An arginine in a loop near the C-terminus stands out in this site, with all three heavy-chain CDRs of the starting antibody Fv gathered around it. It belongs to the target, a DUF4258 domain-containing protein.

Target sequence: MVAMKFKCTQYFQAVRTRPDRAMIEDDWILRTLQSPDHEVIQADGRIRRWKRIEEREGRYLRVILLPDGETVHNAFFDRRFKL

Starting Fv: VH: EVQLVESGGGLVQPDGSLRLSCAVSGYTIDDYSTMNWIRQTPGKGLEWVASVYSGGSTEYNPSVKGRITISRDGSKNTFYLQMNSLRAEDTAVYYCAKPNEDEDNDAFEVWGQGTLVTVSS VL: DIQLTQSPSSLSASVGDRVTITCRASKSVSKYGQNWLNWYQQKPGRAPKLLIYAASRLQSGVPSRFSGSGSGTHFTLTISSLQPEDFATYYCQQDYSTPYTFGQGTKVEIK

Backbone model:
């Protein structure tokens, strides 16, 4: 997909070509941005949002936003997120 | 630069208790910061001991059977390992180690220098 | 529990040699297009140092003469041209499932 669905960093663009990141669909990132199950603001101002993704066995997708609250820096399934 | 410094090791009698500290510099820990404890015996075996994860959940190696508690204290920028009912097999160098939190794996990217715990006979 | 067995347990090599170390897991450590197998270097009196994560990804600051490969239950660490600073003990480690486990180590000694 070449259409911009969300703002992102060059780091995000570079890492998503990796096999372990290429499988993460933009729709899952958008859901996490729009309707997160959990959110926290890091000490450096970055924002972490998590969303349970039922299509992948209920794993939590973690999306990292820059302090502007809209630019995606990173996204991956976060095994360390355990309630 | 992230640095981890363990302290609190020493000589302790069997069935004793000891509290290890992992002081963190280079970033501020919060309720979602993760940490791991790994120990290495004099016989050169590396063994994962405990983890604290985002949200505060914890996991422990079955070999430590409820004798060990990992915790964090954001006000002191420090993680702790409370060890109770110590046994001879708990003699080891104890490391704290953290993953790259921008990756979806628990490879231990940063390690402290280790602190020696000796449980006397 | 997932047991990791390294081969060989020790080896002697000369500067410039190509060195290969294997790690076999008792169960697959691969899922979701990812390999949950890492490699560390440890010198006497020091903490382990991460070399390779996710089977084949080079950690920042690690020389390119180190490489990793493999999937499932069989993994290798290769040093393409051994340097004096590479004489150490090497460990594989799985982070597929808890308890996380390490191989027994492979000591690389000067010949």
């Amino acid at each position: 997909m070449v259409a911009m669905k969300f703002k992102c960093t060059q780091y995000f663009q570079a890492v998503r070509t990796r096999p372990d990141r290429a499988m993460i669909e933009d729709d899952w990132i958008l859901r996490t941005l729009q309707s997160p199950d959990h959110e926290v603001i890091q000490a450096d101002g970055r924002i972490r949002r998590w969303k349970r993704i039922e299509e992948r066995e209920g794993r939590y997708l973690r999306v990292i936003l820059l302090p502007d609250g809209e630019t995606v820096h990173n996204a991956f399934f976060d095994r360390r997120f355990k309630l | 630069e992230v640095q981890l410094v363990e302290s609190g090791g020493g000589l302790v009698q069997p069935d004793g208790s000891l509290r290890l500290s992992c002081a963190v510099s280079g970033y501020t820990i919060d309720d979602y910061s993760t940490m791991n404890w790994i120990r290495q015996t004099p016989g050169k075996g590396l063994e994962w001991v405990a983890s604290v994860y985002s949200g505060g959940s914890t996991e422990y190696n079955p070999s430590v059977k409820g004798r060990i508690t990992i915790s964090r204290d954001g006000s002191k920028n420090t993680f702790y390992l409370q060890m109770n009912s110590l046994r001879a097999e708990d003699t080891a160098v104890y490391y704290c180690a953290k993953p790259n939190e921008d990756e979806d794996n628990d490879a231990f990217e940063v390690w402290g220098q280790g602190t020696l715990v000796t449980v006397s006979s | 529990d997932i047991q990791l067995t390294q081969s060989p347990s020790s080896l002697s090599a000369s500067v410039g040699d190509r060195v290969t170390i294997t790690c076999r897991a008792s169960k697959s450590v691969s899922k979701y297009g990812q390999n949950w197998l890492n490699w560390y270097q440890q010198k006497p009196g020091r903490a382990p140092k991460l070399l390779i994560y996710a089977a084949s990804r080079l950690q920042s600051g690690v020389p390119s003469r180190f490489s990793g490969s493999g999937s499932g239950t069989h993994f290798t660490l290769t040093i393409s041209s051994l340097q004096p600073e590479d004489f150490a003990t090497y460990y594989c480690q799985q982070d597929y499932s808890t308890p996380y486990t390490f191989g027994q180590g492979t000591k690389v000694e000067i010949k």

All structures and binding outcomes here come from computation, not from measurement. Binder residues carry HC or LC for the heavy or light chain and are numbered sequentially along each; unprefixed residues are the target's.

That arginine is Arg80. Together with Arg79, Lys82, Arg18 and Arg21, it makes the site strongly basic, and the Fv meets it with an acidic CDR-H3. The light chain also reaches the acidic Asp20 and Glu57, while CDR-H1 rests against Val40 and Trp50.

## Mutant 1: HC 54 and LC 36

HC Ser54Gly/LC Trp36Glu is predicted to be neutral against the starting design. HC Gly54 gives up the serine's backbone hydrogen bond with Arg80 and its packing against Phe81, and neighbouring contacts with Lys82 fade. LC Glu36 forms a salt bridge with Arg79, which the tryptophan lay against. The new charge pair may offset the CDR-H2 losses.

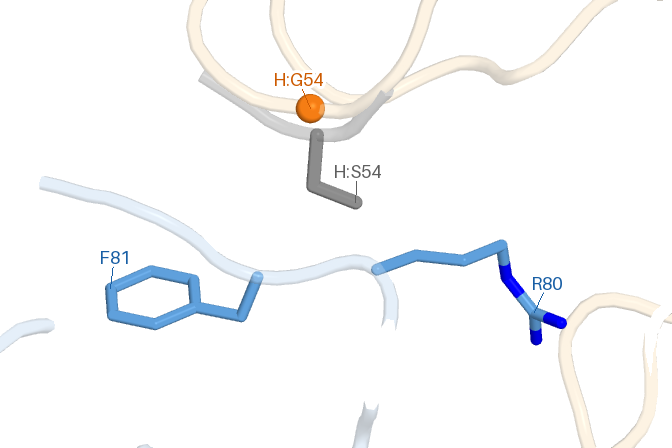
HC Ser54Gly, with the old side chain in gray, the new residue in orange and target Arg80 and Phe81 in blue. In every panel, a dashed line is a polar contact in that particular model; only those that persist from model to model count as bonds in the text.

## Mutant 2: HC 102 and LC 57

HC Asp102Ile/LC Arg57Trp is predicted to be severely damaging. In the running best, the HC Asp102 backbone hydrogen-bonds to Arg21 and Asn74, while LC Arg57 pairs with Asp20 and lies against Arg18. The mutant cannot be placed reliably on the target, so its contacts are unknown. Bulky hydrophobic groups may suit these polar surroundings poorly.

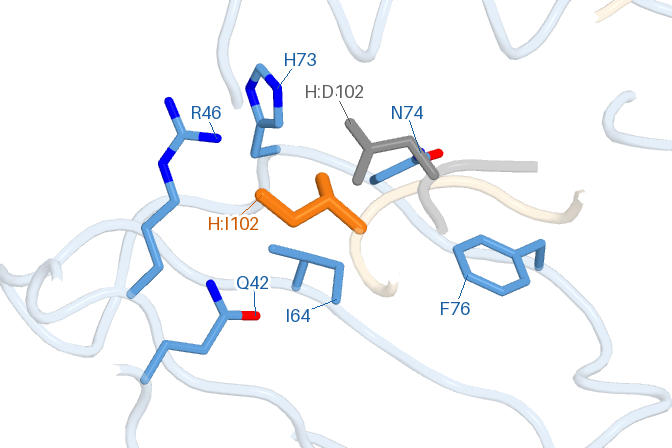
HC Asp102Ile beside target Gln42, Arg46, Ile64, His73, Asn74 and Phe76.

## Mutant 3: HC 103 and LC 57

For HC Glu103Tyr/LC Arg57Leu, predicted affinity is lower. HC Glu103 forms salt bridges with Arg18 and Arg21, whereas the tyrosine only grazes Arg21 and Phe76. LC Leu57 cannot pair with Asp20 and hardly reaches Arg18. Lost charge pairing is the likely cost, though the share of each chain is unclear.

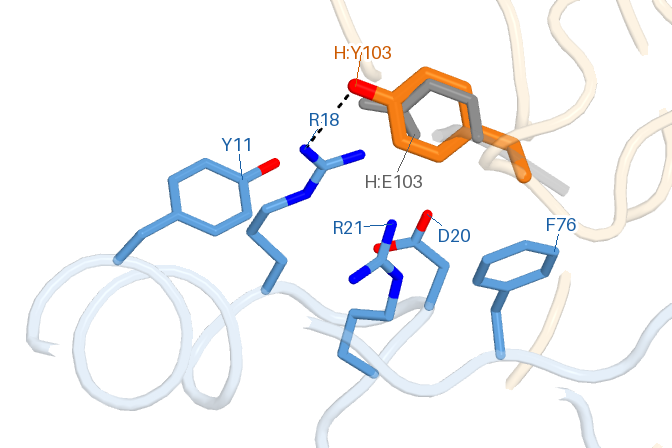
HC Glu103Tyr among target Tyr11, Arg18, Asp20, Arg21 and Phe76.

## Mutant 4: HC 99 and HC 105

HC Pro99Thr/HC Asn105Gly is predicted to weaken binding. Both original residues engage Arg80, the proline by packing and the asparagine through its backbone. HC Thr99 has no lasting contact, and HC Gly105 merely brushes Arg79. New salt bridges elsewhere, to Arg46 and Arg48, do not compensate, perhaps because a more flexible CDR-H3 holds Arg80 less well.

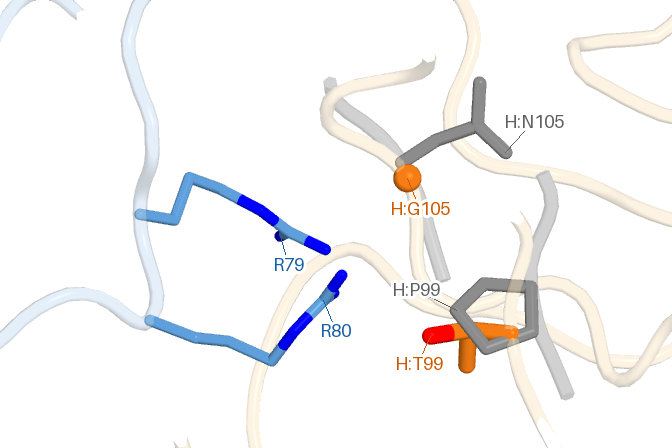
HC Pro99Thr/HC Asn105Gly with target Arg79 and Arg80.

## Mutant 5: HC 102 and LC 95

The predicted effect of HC Asp102Asn/LC Asp95Tyr is negative. HC Asn102 loses the backbone hydrogen bonds to Arg21 and Asn74. LC Tyr95 keeps a backbone bond to Arg79 but lacks the charge for the salt bridge. The Fv also shifts, parting HC Glu103 from Arg18. Removing acids plausibly reduces attraction to this basic surface.

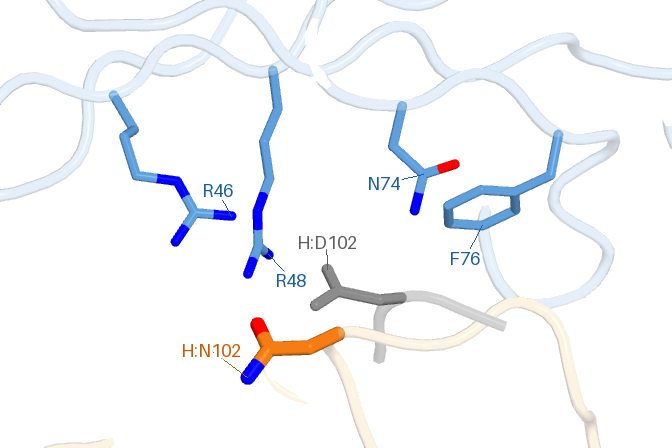
HC Asp102Asn near target Arg46, Arg48, Asn74 and Phe76.

## Mutant 6: HC 28

HC Thr28Arg is predicted to be tolerated, without gain, so the starting design remains the running best. Neither side chain holds a contact with the target from this CDR-H1 position, which may be why the added charge matters little. Elsewhere, HC Asp104 moves from Asp20 toward Phe77, Asp78 and Arg79.

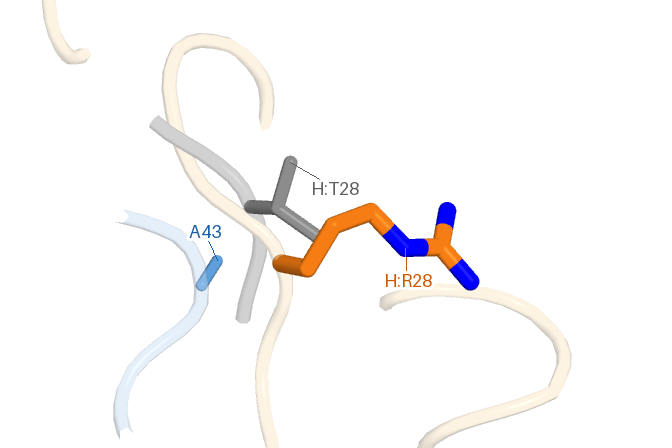
HC Thr28Arg with target Ala43.

## Mutant 7: LC 98

LC Thr98Pro is predicted to be beneficial and is carried forward. Neither residue has a stable target contact, so direct interactions do not explain the gain. Proline may stiffen CDR-L3 and alter how the Fv sits. In the model, HC Asp30 gains contact with Ala43 and HC Glu101 pairs with Arg48, while some heavy-chain packing against Trp50, Arg80 and Lys82 is lost.

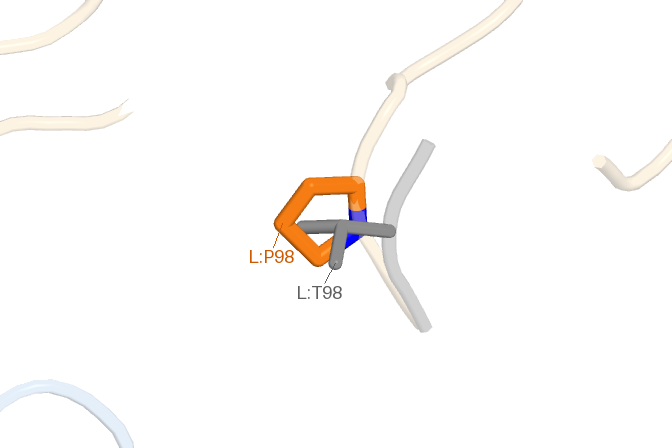
LC Thr98Pro, with no target residue near enough to be drawn.

## Mutant 8: LC 32

Against the new running best, LC Tyr32Leu is predicted to be deleterious. The CDR-L1 tyrosine hydrogen-bonds to Glu57 and lies against Arg59, whereas leucine retains only a faint touch on Arg59. As the sole mutation, it suggests that this spot rewards the reach and hydroxyl of the tyrosine ring.

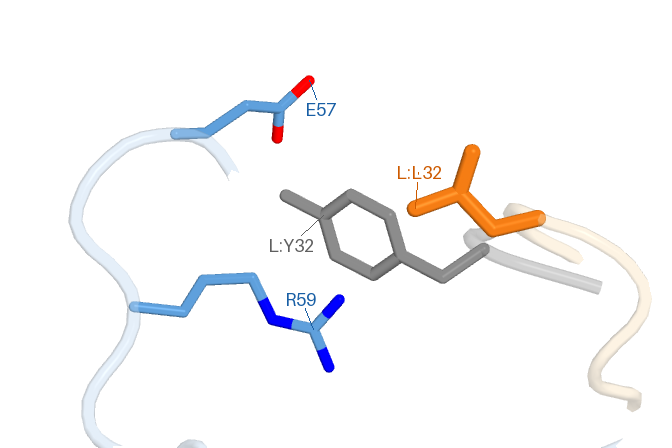
LC Tyr32Leu facing target Glu57 and Arg59.

## Mutant 9: HC 104

HC Asp104Met leaves predicted affinity about the same and is not kept. Packing at this CDR-H3 position moves from Phe76 to Phe77. The heavy chain gains contacts with Trp50, Arg80 and Phe81 while releasing Ala43 and the Arg48 salt bridge, apparently an even trade. This particular acid seems dispensable.

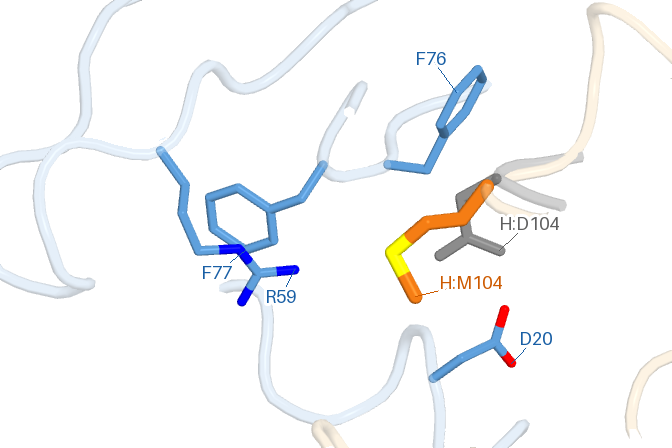
HC Asp104Met beside target Asp20, Arg59, Phe76 and Phe77.

## Mutant 10: HC 32 and HC 57

With HC Tyr32Ile/HC Ser57Leu, predicted affinity is far lower. HC Ile32 keeps the tyrosine's contact with Val40 and adds Arg48 and Trp50. HC Leu57 skims Arg80 and Lys82, where the serine has no regular partner. These contacts do not account for so large a drop, and neither mutation can be singled out.

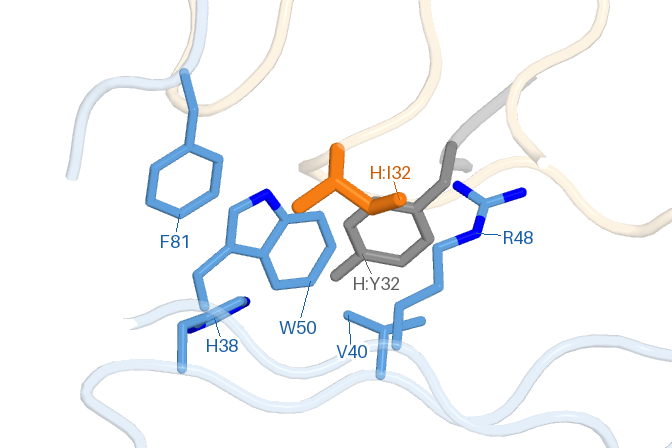
HC Tyr32Ile among target His38, Val40, Arg48, Trp50 and Phe81.

## Mutant 11: HC 101 and LC 34

HC Glu101Asp/LC Gln34Gly is predicted to weaken binding sharply. HC Asp101 retains the backbone bond to Arg62 but loses the Arg48 salt bridge, probably because it is shorter. LC Gly34 has no side chain to rest on Asp20 as the glutamine does. HC Asp30 also lets go of Ala43, and HC Asp102 of Arg21, so the losses span several loops.

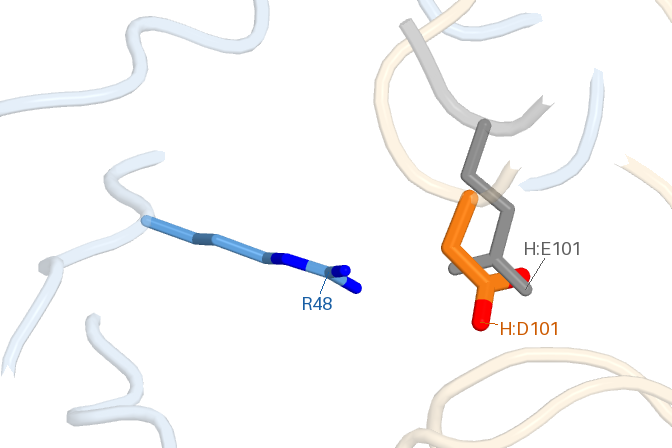
HC Glu101Asp with target Arg48.

## Mutant 12: HC 54

The predicted effect of HC Ser54Tyr is neutral, and serine stays. In the running best it hydrogen-bonds to Arg48. The tyrosine instead bonds to Asp78 and the Phe81 backbone, and lies against Arg80 and Phe81. Since glycine here is also part of a neutral mutant, the position appears permissive.

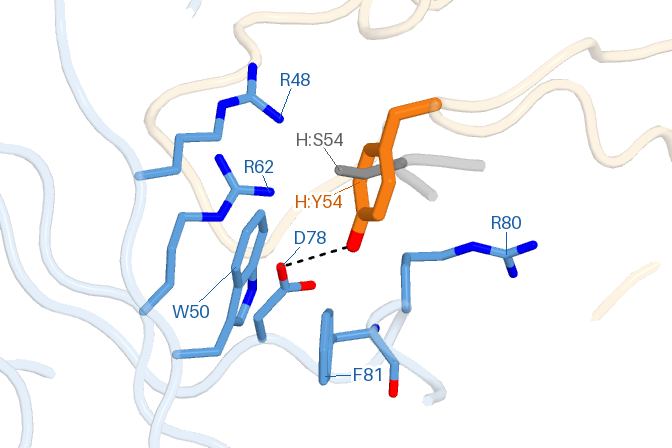
HC Ser54Tyr near target Arg48, Asp78, Arg80 and Phe81.

## Mutant 13: HC 103 and LC 34

HC Glu103Asp/LC Gln34Arg is predicted to strengthen binding, and both mutations join the running best. HC Asp103 keeps the Arg21 salt bridge, gives up Arg18 and no longer sits near the like charge of Asp20. It also hydrogen-bonds to Tyr11 and Asn74 and, through its backbone, to Arg80. LC Arg34 preserves the packing against Asp20 and adds a salt bridge to it.

The Fv shifts, gaining contact with Trp50, Phe81 and Lys82 at the expense of Ala43 and Arg48. Better charge matching around Asp20 is a plausible explanation, to which either mutation could contribute.

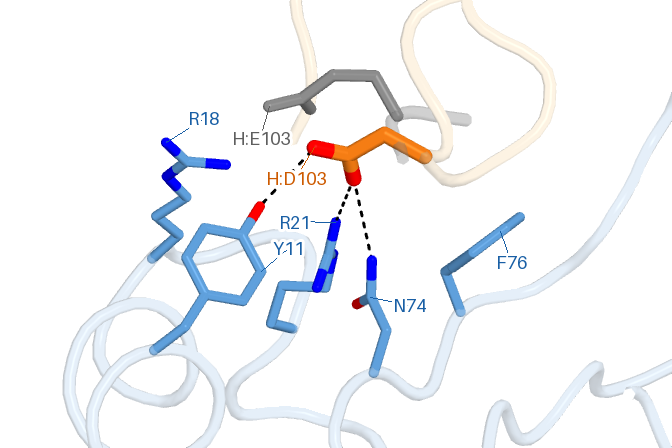
HC Glu103Asp among target Tyr11, Arg18, Arg21, Asn74 and Phe76.

## Mutant 14: HC 55 and LC 33

HC Gly55Phe/LC Gly33Ala is predicted to be advantageous and becomes the running best. Each glycine makes only glancing contact with the target. In CDR-H2, HC Phe55 now settles against Phe81 and Leu83, as nearby hydrogen bonds to the target backbone rearrange. In CDR-L1, LC Ala33 fits against Pro19, Asp20 and Met23 on a helix. Added nonpolar packing at one or both places probably supplies the gain.

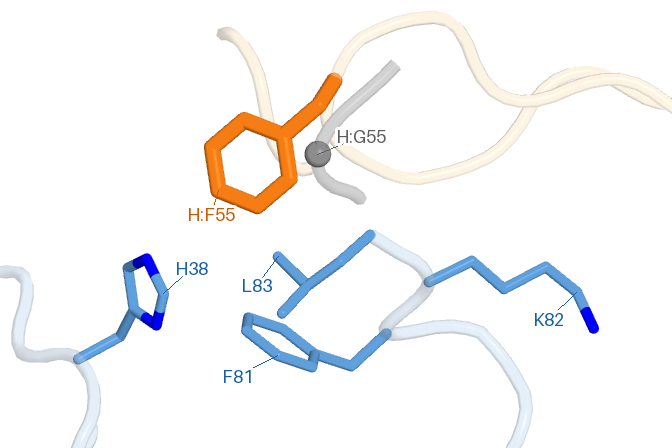
HC Gly55Phe beside target His38, Phe81, Lys82 and Leu83.

## Mutant 15: HC 100 and LC 96

Predicted affinity falls with HC Asn100Gln/LC Tyr96Trp. HC Gln100 and LC Trp96 form backbone hydrogen bonds to Arg80 and Arg79 respectively, which their predecessors scarcely touch. Meanwhile, HC Glu101 loses its bond to Arg80 and HC Asp104 its salt bridge with Arg21, although other charge pairs form. This mixed exchange offers no clear reason for the decline.

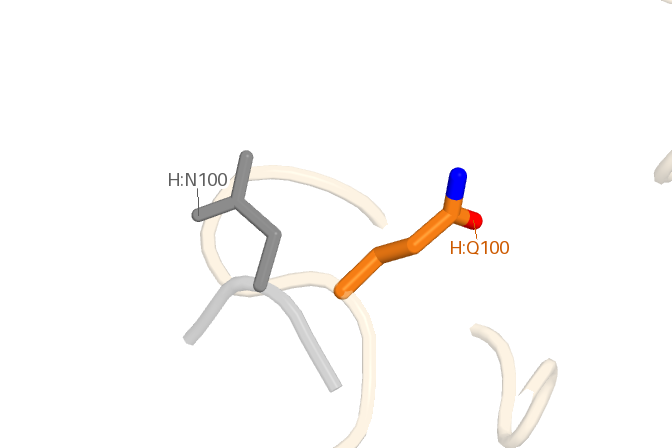
HC Asn100Gln, with no target residue close enough to appear.

## Mutant 16: HC 59 and LC 57

HC Glu59Phe/LC Arg57Gly is predicted to be deleterious. HC Phe59 leans on Lys82, which the glutamate hardly reaches, but LC Gly57 forfeits both the Asp20 salt bridge and the packing against Arg18. LC Arg34 also ends up near the like charge of Arg18. The light-chain losses may outweigh the new packing.

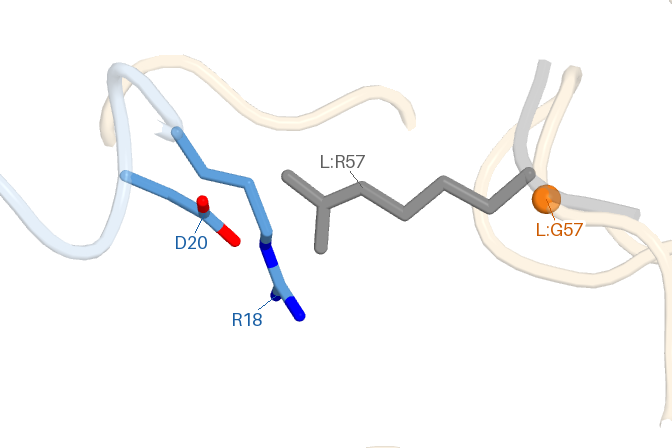
LC Arg57Gly with target Arg18 and Asp20.

## Mutant 17: HC 32 and HC 103

For HC Tyr32Gly/HC Asp103Arg, the predicted effect is negative. The ring that covers Val40, Trp50 and Phe81 gives way to a backbone bond to Arg48, and HC Phe55 leaves Leu83 for Val40 and Trp50. HC Arg103 keeps the backbone bond to Arg80 but cannot pair with Arg21. Either the missing ring or the reversed charge could be responsible.

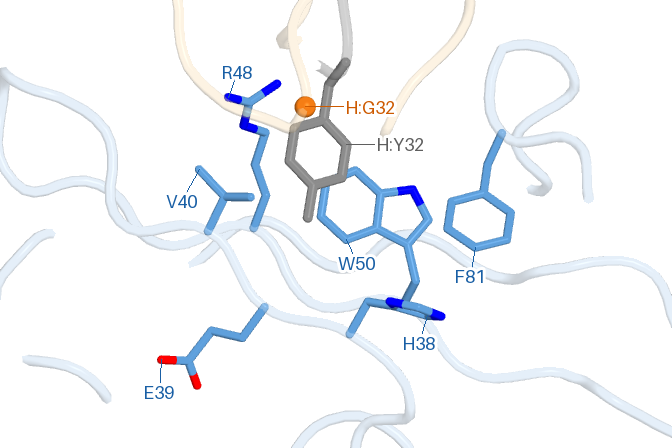
HC Tyr32Gly near target Val40, Arg48, Trp50 and Phe81.

## Mutant 18: LC 34 and LC 57

LC Arg34Gln/LC Arg57Tyr is predicted to weaken binding. LC Gln34 still rests on Asp20 and LC Tyr57 on Arg18, but neither can form the arginines' salt bridges with Asp20. Because the packing survives and CDR-H3 even gains contacts with Arg80 and Ile64, lost positive charge at Asp20 is the likeliest cause.

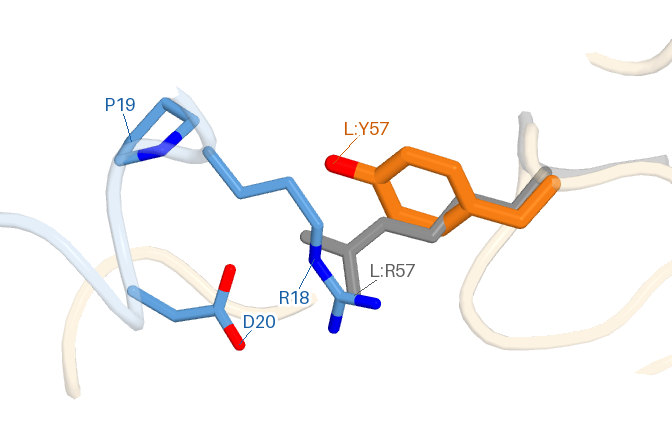
LC Arg57Tyr beside target Arg18, Pro19 and Asp20.

## The final design

The best design overall is mutant 14, which carries HC Gly55Phe/HC Glu103Asp and LC Gly33Ala/LC Gln34Arg/LC Thr98Pro. It is predicted to bind far better than the starting Fv, and its interface is modelled with confidence.

Final Fv: VH: EVQLVESGGGLVQPDGSLRLSCAVSGYTIDDYSTMNWIRQTPGKGLEWVASVYSFGSTEYNPSVKGRITISRDGSKNTFYLQMNSLRAEDTAVYYCAKPNEDDDNDAFEVWGQGTLVTVSS VL: DIQLTQSPSSLSASVGDRVTITCRASKSVSKYARNWLNWYQQKPGRAPKLLIYAASRLQSGVPSRFSGSGSGTHFTLTISSLQPEDFATYYCQQDYSPPYTFGQGTKVEIK

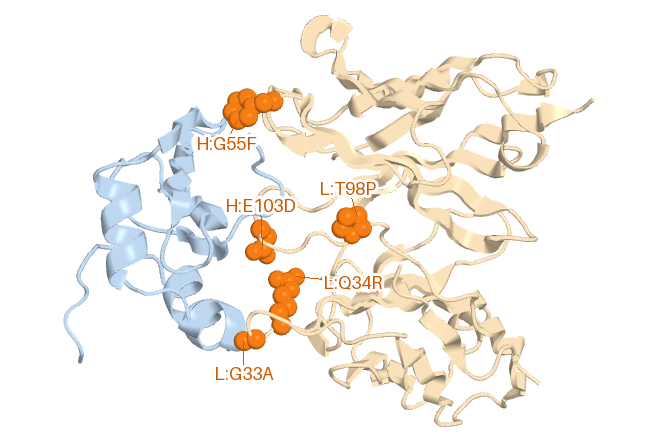
The whole final complex, with the target in pale blue, the binder in pale orange and the side chains that differ from the start as orange spheres.

## What this target wants

The predictions favor acids facing the target's arginines: HC Asp103 at Arg21, HC Asp106 at Arg79 and Arg80, and LC Asp95 at Arg79. Arg80 is further held by backbone hydrogen bonds and by packing from HC Thr34, HC Tyr53 and HC Pro99. Asp20 calls for the opposite charge, supplied by LC Arg34 and LC Arg57. Every mutant that replaces LC Arg57 has lower predicted affinity, though each carries a second mutation.

Around these charges, the models favor aromatic rings at HC 32 and HC 55 over Val40, Trp50, Phe81 and Leu83, and a small nonpolar side chain at LC 33 against Pro19 and Met23. Those preferences rest on paired mutations. Single mutations support tyrosine at LC 32, facing Glu57 and Arg59, and proline at LC 98, which seems to act indirectly. HC 28, HC 54 and HC 104 accept the substitutions tried without improving.

The predictions argue against removing the charges that meet Asp20, Arg21 and Arg79, replacing the tyrosine at HC 32 or LC 32 with a smaller nonaromatic residue, or loosening CDR-H3 around Arg80. HC Asp102 also looks worth keeping, as both mutants that replace it fare worse. Extra contacts alone are a poor guide, since several mutants gain them with no rise in predicted affinity.